Designing a Binder for a DUF5043 Domain-Containing Protein

What does this binder have to hold on to? The surface it covers is built from the target's first strand, one helix and the loops beside them. The strand offers an open edge and a mix of greasy, aromatic and positively charged side chains; the helix adds a greasy patch and another positive charge. The target is a DUF5043 domain-containing protein from Bacteroides intestinalis, possibly a single domain of it. The binder is a minibinder of 68 residues.

All structures and all effects on binding here come from a prediction model: they are presumably reasonable guesses, and nothing has been measured.

Target sequence: MLITLYNKENKWTYEDMIYKSTGKYYAPSIYEEKKLNPIIDDEYMTRKVLFIIDNAFTKDMTKQFGENELHTTMYLDPNTGKVVEVNFQFTTFSPYAQIPLSVYRNIEVQLKEKISYAPTKVGKQLNYIMLSWGQTPKGASEFSVVPSPSN
Starting binder sequence: MTLRERIRRAAGRRLARGSRVLGIRESRDGDEVTVDVVLRDPSEDDTPFVARITWDDDDEDEAEAFIA

A model of the two together, with the target as the first chain:
Amino acid sequence: MLITLYNKENKWTYEDMIYKSTGKYYAPSIYEEKKLNPIIDDEYMTRKVLFIIDNAFTKDMTKQFGENELHTTMYLDPNTGKVVEVNFQFTTFSPYAQIPLSVYRNIEVQLKEKISYAPTKVGKQLNYIMLSWGQTPKGASEFSVVPSPSN
Amino acid sequence: MTLRERIRRAAGRRLARGSRVLGIRESRDGDEVTVDVVLRDPSEDDTPFVARITWDDDDEDEAEAFIA
């Protein structure tokens, strides 16, 4: 059983990413992903995202995670590239299910306050820009974090 | 007690330590069953979270294990 944890006011969690003018799905093939990338890649900003998530968990919490990944999704405003909505995904039996809501709130608030990406010409045509990844938070206090998957 | 009421109780025991369940909503889309659990940290005034639990109708073993 899958859990999606999100702010009750979030609007995009279960919507499709579409081109605003045509209503067509944004669904690039693997061969199109680079050409149709909705953001300009920003390694520094991506490391900052991973640090915010890692640092939100105590070292004691991270001991229970093992190889389990927390999946995080950010939804960006297509004009400004700022984070507007965040959700988290995990299974019902994962250690993430028991984590206090204040941890997830802290992540949501910090991502909204501190993170933005520059939208590309493609990105500006979408109803929103979605970025997703999995990581196992380590409770790290440093910026050196290896993302999984990259981007 | 219905399966849905059992899920509500299990959610209160298992999800987000120290949170309060404010409400539960159920829906079905084809073979996919969803339960939305509205949760809040009682120390916060902020907008609640929703924990949407989804499973395929043929995955009842996982639903029963969650309830137990």

How does the starting design sit on this surface? Its strand 3 pairs with the target's first strand, where backbone hydrogen bonds join binder Val50 to target Tyr6, binder Arg52 to target Thr4 and binder Thr54 to target Leu2. Binder Phe49 reaches across to the target helix, touching Leu101, Tyr104 and Arg105. The binder loop holding Ala16, Arg17 and Ser19 meets the same helix, while binder helix 2 lies near target Met1, Thr92 and Phe93. Each round below tries one substitution on the best design so far.

1. Val50 sits mid-strand in the binder's strand 3. What happens if this greasy side chain becomes a negatively charged one, p.Val50Asp? Prediction: the substitution is expected to hurt binding badly, and the starting design remains the best so far. Val50 packs on target Tyr6 and Lys8 and shares a backbone hydrogen bond with Tyr6. With Asp50 the model settles on no trustworthy arrangement, so there are no new contacts to compare. A likely reason is that a charged side chain is a poor replacement for a greasy one against Tyr6, even with Lys8 close by.

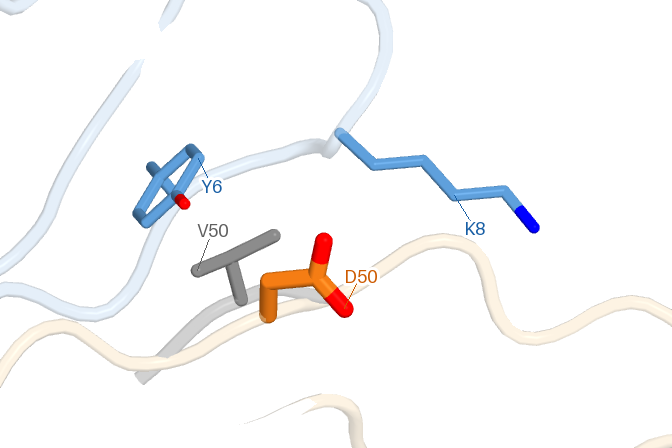
Close-up of p.Val50Asp, with the old side chain in gray, the new one in orange and target Tyr6 and Lys8 in blue. Here and below, any dashes link polar atoms that lie close in one sampled model; the text goes by what most predictions agree on, which may be fewer bonds.

2. Arg17 lies in the binder loop facing the target helix. Does it matter if its charge is removed but its polarity kept, as in p.Arg17Gln? Prediction: affinity is essentially unchanged, so the substitution is not carried forward. Arg17 bonds to target Gln98 through its backbone and makes a further hydrogen bond to the same residue. Gln17 keeps only the backbone bond, while binder Glu44 now packs on target Arg105. The backbone bond is perhaps the part that counts here, since it survives the change.

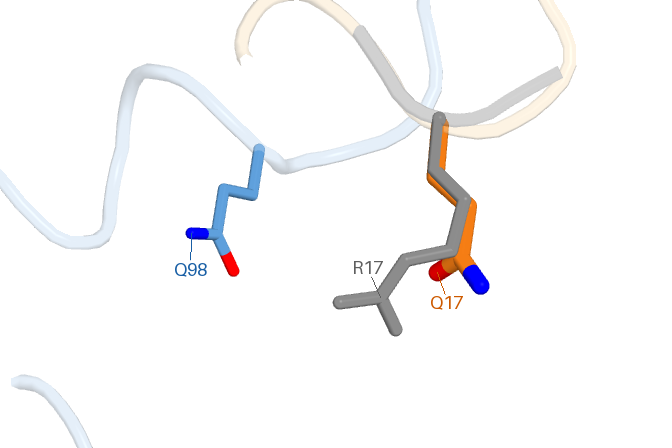
Close-up of p.Arg17Gln beside target Gln98.

3. Leu15 is just ahead of that contact, in the same loop. Can one greasy side chain stand in for another of equal size, p.Leu15Ile? Prediction: the two designs rank level, and the best design so far stays as it is. Leu15 only grazes target Ile3 and Ala97; Ile15 rests more firmly on Ile3. The swap preserves both size and greasiness, which probably explains why so little changes.

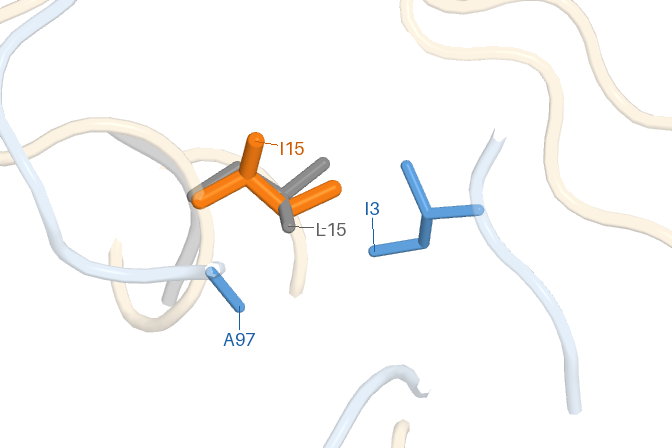
Close-up of p.Leu15Ile near target Ile3 and Ala97.

4. Phe49 opens the binder's strand 3. What if its aromatic ring gives way to a smaller greasy side chain, p.Phe49Leu? Prediction: the variant is far inferior by the score and is set aside. Phe49 packs on six target residues: Leu5, Tyr6, Asn7, Leu101, Tyr104 and Arg105. Leu49 keeps Leu5, Asn7, Leu101 and Arg105 but loses both tyrosines, and the backbone bond between binder Arg17 and target Gln98 also disappears. The smaller, non-aromatic side chain presumably cannot fill the space between target strand and helix as the ring does.

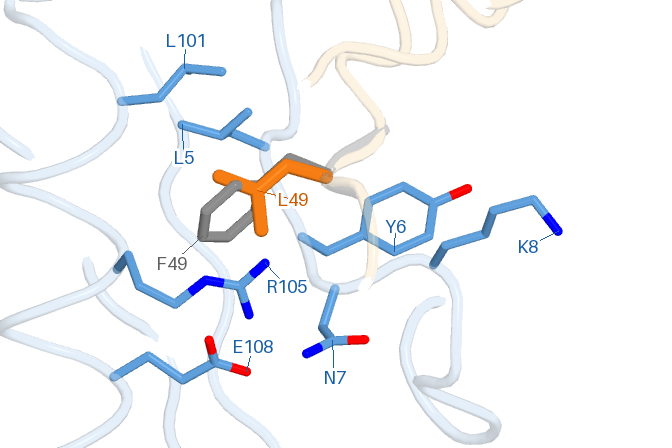
Close-up of p.Phe49Leu, with target Leu5, Tyr6, Asn7, Lys8, Leu101, Arg105 and Glu108.

5. Pro48 is the loop residue leading into strand 3. What does a negative charge do here, p.Pro48Asp? Prediction: it is expected to help, and the design carrying Asp48 becomes the best so far. Both Pro48 and Asp48 pack on target Lys8 and share a backbone hydrogen bond with it. Elsewhere, binder Leu39 and Asp41 now pack on target Leu101, and Asp41 bonds to the backbone of target Ser102; binder Val38 loses Lys8, and binder Thr47 loses its packing on Asn7 and Glu9. One plausible reason is the attraction between the new negative charge and positive Lys8, although no salt bridge is listed.

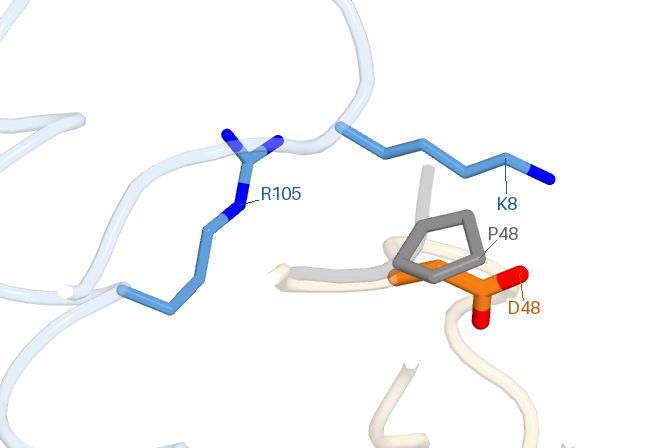
Close-up of p.Pro48Asp near target Lys8 and Arg105.

6. Trp55 closes strand 3. Is a smaller aromatic side chain enough, p.Trp55Tyr? Prediction: this version ranks lower, so Trp55 stays. Either side chain packs on target Met1. Around it, binder Ile53 loses target Ile3 and binder Asp59 loses Met1, while binder Glu44 gains target Ser102. Tyr is smaller than Trp, so it may cover Met1 less fully.

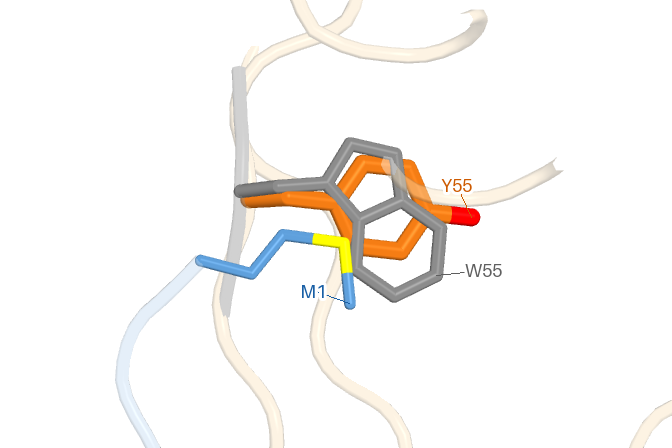
Close-up of p.Trp55Tyr against target Met1.

7. Ser19 is a small polar residue in the loop facing the target helix. Would a longer, negatively charged side chain suit the spot, p.Ser19Glu? Prediction: the substitution is predicted to weaken binding, and Ser19 is kept. Both residues pack on target Leu101, and Glu19 adds a hydrogen bond to that residue's backbone. Yet binder Ala16 no longer packs on Leu101, binder Arg17 loses its backbone bond with target Gln98, and binder Phe49 loses target Tyr104. Two contacts appear elsewhere, binder Asp41 on Ser102 and binder Phe66 on Phe93. Perhaps the larger charged side chain fits poorly beside greasy Leu101, at a cost to its neighbors.

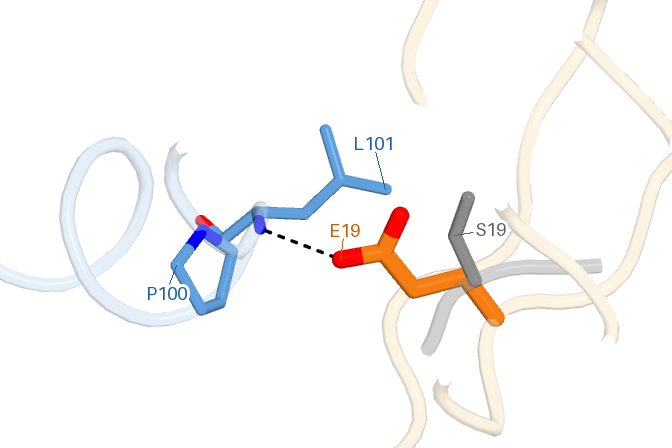
Close-up of p.Ser19Glu near target Pro100 and Leu101.

8. Phe66 is near the end of the binder's helix 2. What does a larger aromatic side chain do there, p.Phe66Trp? Prediction: the design is superior by the score, and it becomes the best so far, now carrying both Asp48 and Trp66. Phe66 packs on target Met1 and Thr92. Trp66 keeps both, adds Phe93 and makes a hydrogen bond to the backbone of Thr92. In exchange, binder Thr54 loses its backbone bond with target Leu2 and binder Ala65 loses Phe93. The gain probably comes from the broader ring system, which can also form a hydrogen bond.

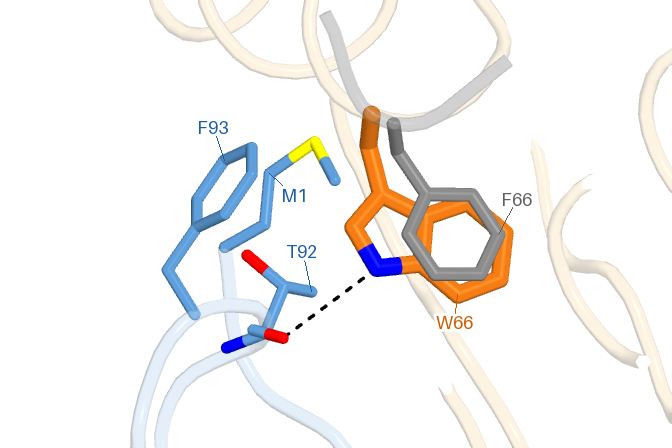
Close-up of p.Phe66Trp with target Met1, Thr92 and Phe93.

9. Ala63 is on the same binder helix. Does a large aromatic side chain pay off here as well, p.Ala63Phe? Prediction: no real difference is expected, and Ala63 remains. Small Ala63 already packs on target Met1, and Phe63 packs on Met1 too, without reaching any other target residue. Extra size that brings no new partner may simply add little.

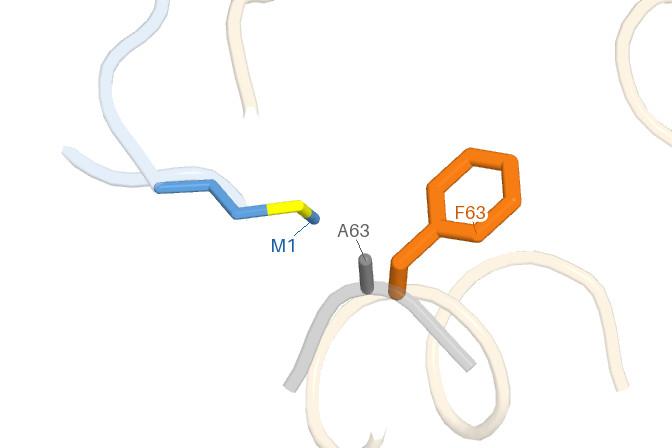
Close-up of p.Ala63Phe beside target Met1.

10. Thr47 sits in the loop before strand 3. What if its polar group is traded for a purely greasy side chain, p.Thr47Ile? Prediction: binding is modelled as about equal, and the substitution is not adopted. In the current best design Thr47 both packs on target Arg105 and hydrogen-bonds to it. Ile47 keeps the packing and loses the bond. The retained packing possibly makes up for that loss.

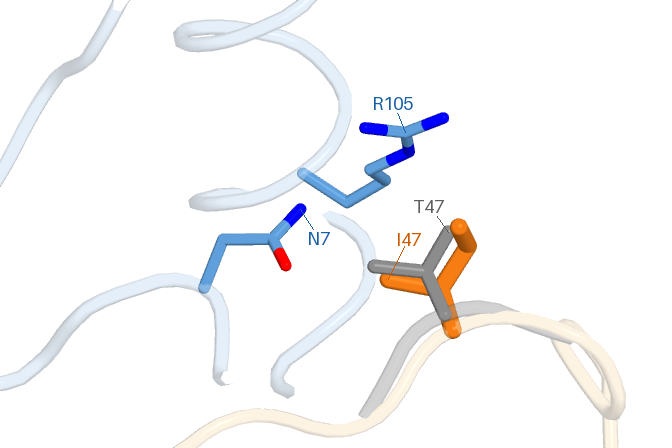
Close-up of p.Thr47Ile with target Asn7 and Arg105.

11. Glu44 lies in the same loop, a little earlier. Is its negative charge needed, or will a small polar side chain do, p.Glu44Thr? Prediction: the score barely separates the two, so Glu44 stays. Glu44 packs on target Ser102 in this design, whereas Thr44 packs on Leu101, Ser102 and Arg105. More partners would suggest a gain, and the contacts do not explain why none is predicted.

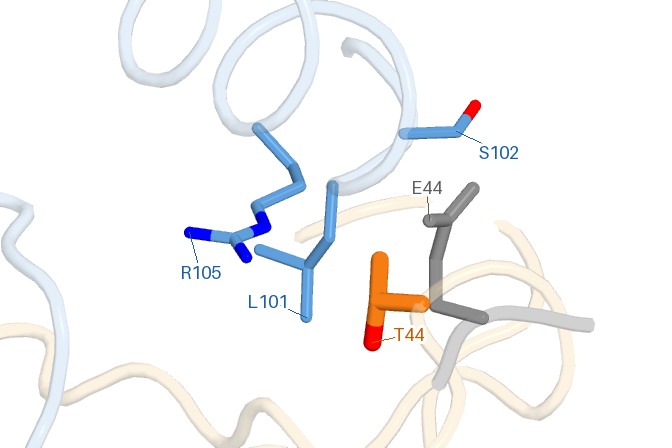
Close-up of p.Glu44Thr near target Leu101, Ser102 and Arg105.

12. Ser43 is next door in the loop. Could a greasy side chain find something to hold, p.Ser43Leu? Prediction: affinity stays roughly level, and the best design so far is unchanged. Neither Ser43 nor Leu43 has a steady contact with the target. With no partner in reach, a change of chemistry likely has little to act on.

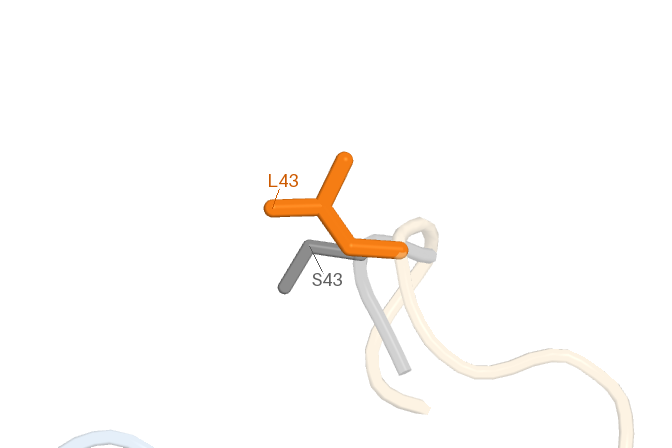
Close-up of p.Ser43Leu, with no target residue near enough to be drawn.

13. Ser19 comes up again, now in a binder that carries Trp66. Does p.Ser19Glu behave differently in this setting? Prediction: it is again expected to hurt, and Ser19 is retained. Glu19 packs on target Leu101 and bonds to its backbone, as before. Binder Ala16 loses both its backbone bond with target Ala97 and its packing on Leu101, and binder Arg17 trades its backbone bond with target Gln98 for side-chain packing. The same inference holds: a larger charged side chain seems ill suited to this greasy spot.

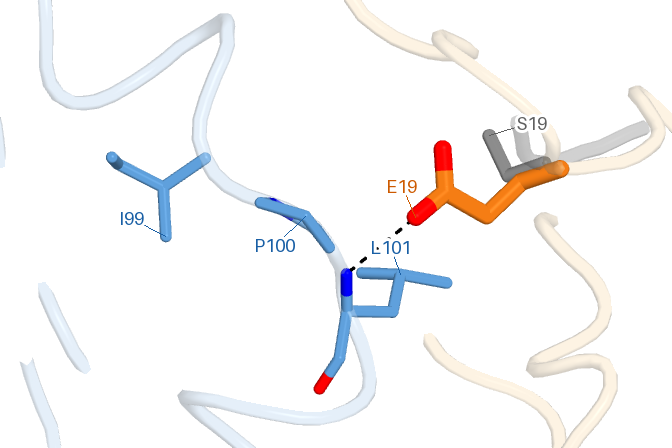
Close-up of p.Ser19Glu in the later design, with target Ile99, Pro100 and Leu101.

14. Ala65 neighbors Trp66 on helix 2. What does a long, positively charged side chain change here, p.Ala65Arg? Prediction: the designs are nearly tied, and Ala65 stays. Both Ala65 and Arg65 make only a faint contact with target Phe93. The added length and charge apparently find no firm partner.

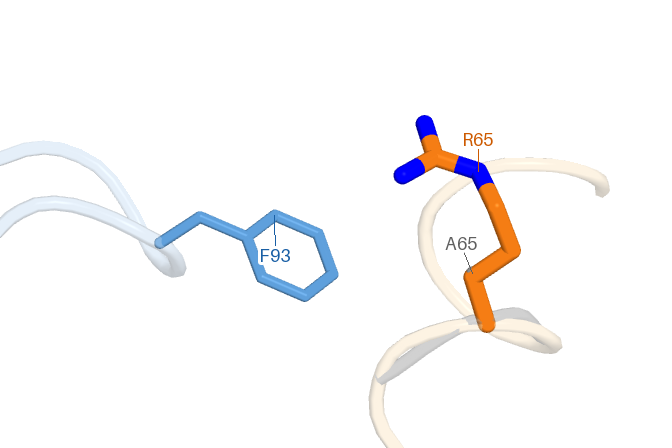
Close-up of p.Ala65Arg near target Phe93.

15. Arg13 is on the binder's helix 1. Does swapping it for a smaller, ring-bearing side chain matter, p.Arg13His? Prediction: no meaningful shift in affinity, and nothing is carried forward. The target is out of steady reach of both side chains, which is probably why the substitution is neutral.

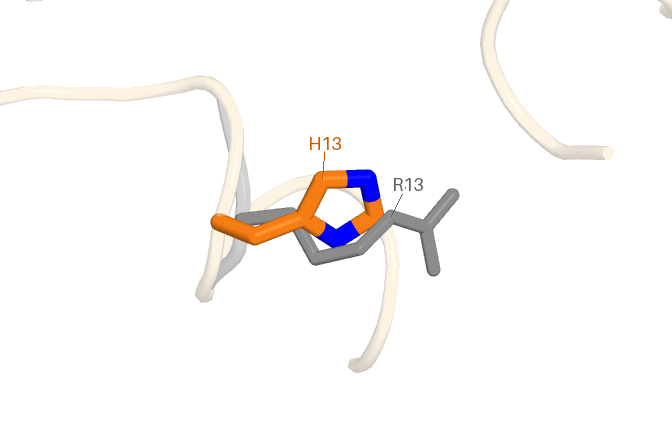
Close-up of p.Arg13His, with no target residue near enough to be drawn.

16. Arg52 is mid-strand in strand 3. Can another positively charged side chain replace it, p.Arg52Lys? Prediction: the two rank side by side, and Arg52 is kept. The backbone bond with target Thr4 and the packing on target Tyr14 both persist, and Lys52 also packs on Tyr6. Keeping the charge and the backbone bond plausibly keeps the binding level.

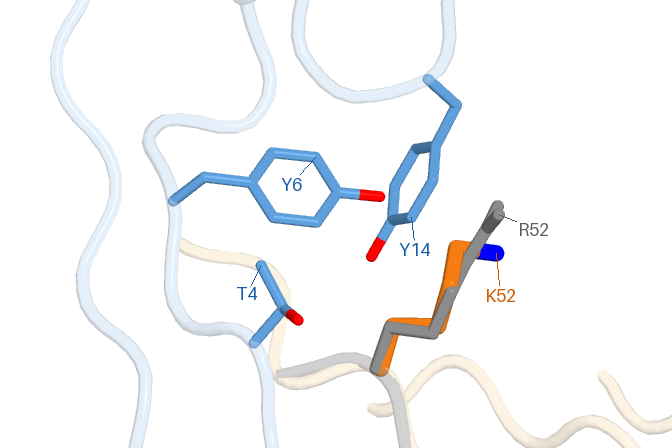
Close-up of p.Arg52Lys with target Thr4, Tyr6 and Tyr14.

17. Asp56 follows strand 3, in a loop. What if its charge is dropped for a small polar side chain, p.Asp56Thr? Prediction: binding is expected to hold steady, so Asp56 remains. Neither residue steadily touches the target, which fits the lack of effect.

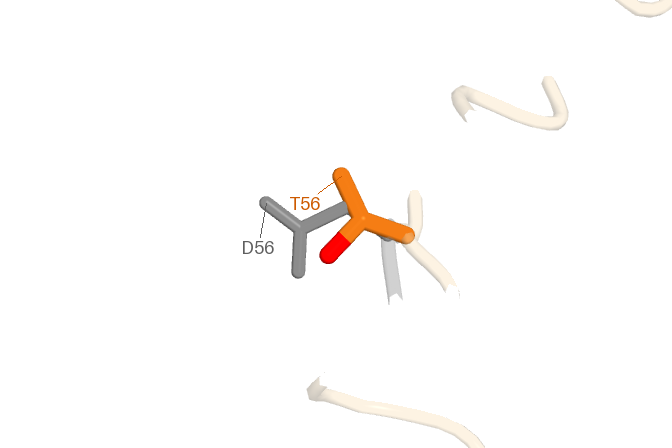
Close-up of p.Asp56Thr, with no target residue near enough to be drawn.

Which design comes out on top? It is the one carrying p.Pro48Asp and p.Phe66Trp, and its predicted affinity is far higher than that of the starting design.

Final binder sequence: MTLRERIRRAAGRRLARGSRVLGIRESRDGDEVTVDVVLRDPSEDDTDFVARITWDDDDEDEAEAWIA

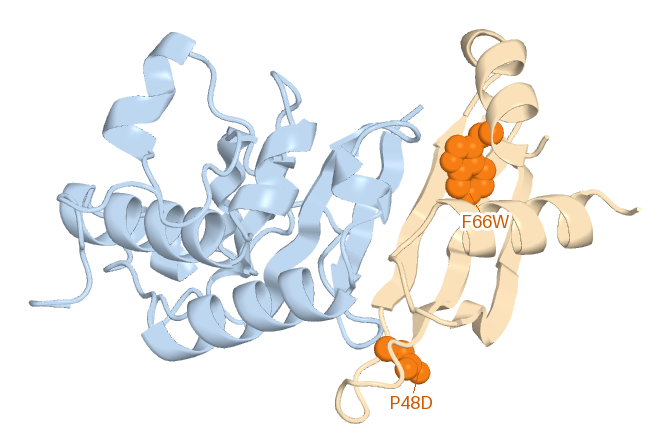
The whole final complex, with the target in pale blue, the binder in pale orange and the side chains that differ from the start, Asp48 and Trp66, as orange spheres.

So what does this target want from a binder? The predictions favor a strand that pairs with the target's first strand and carries a large aromatic at position 49, where Phe spans strand and helix and Leu falls far short. Position 50 wants a greasy side chain against target Tyr6 and Lys8; Asp fails there. One step earlier, at 48, Asp is favored beside Lys8, so a negative charge near that lysine depends on exact placement. Position 52 accepts Arg or Lys.

At the edges, Trp is favored over Tyr at 55 and over Phe at 66, both near target Met1. Size alone is no rule, though, since Phe at 63 brings no gain. In the loop facing the target helix, position 19 should stay small: Glu is predicted to weaken binding in both designs where it is tried, even with an added hydrogen bond. Position 17 tolerates Gln while its backbone bond with target Gln98 holds.

What is best avoided is a charge in place of a greasy strand residue, a shrunken aromatic at 49 or 55, and bulk at 19. Changes at 13, 43 and 56, which do not steadily touch the target, are predicted to matter little.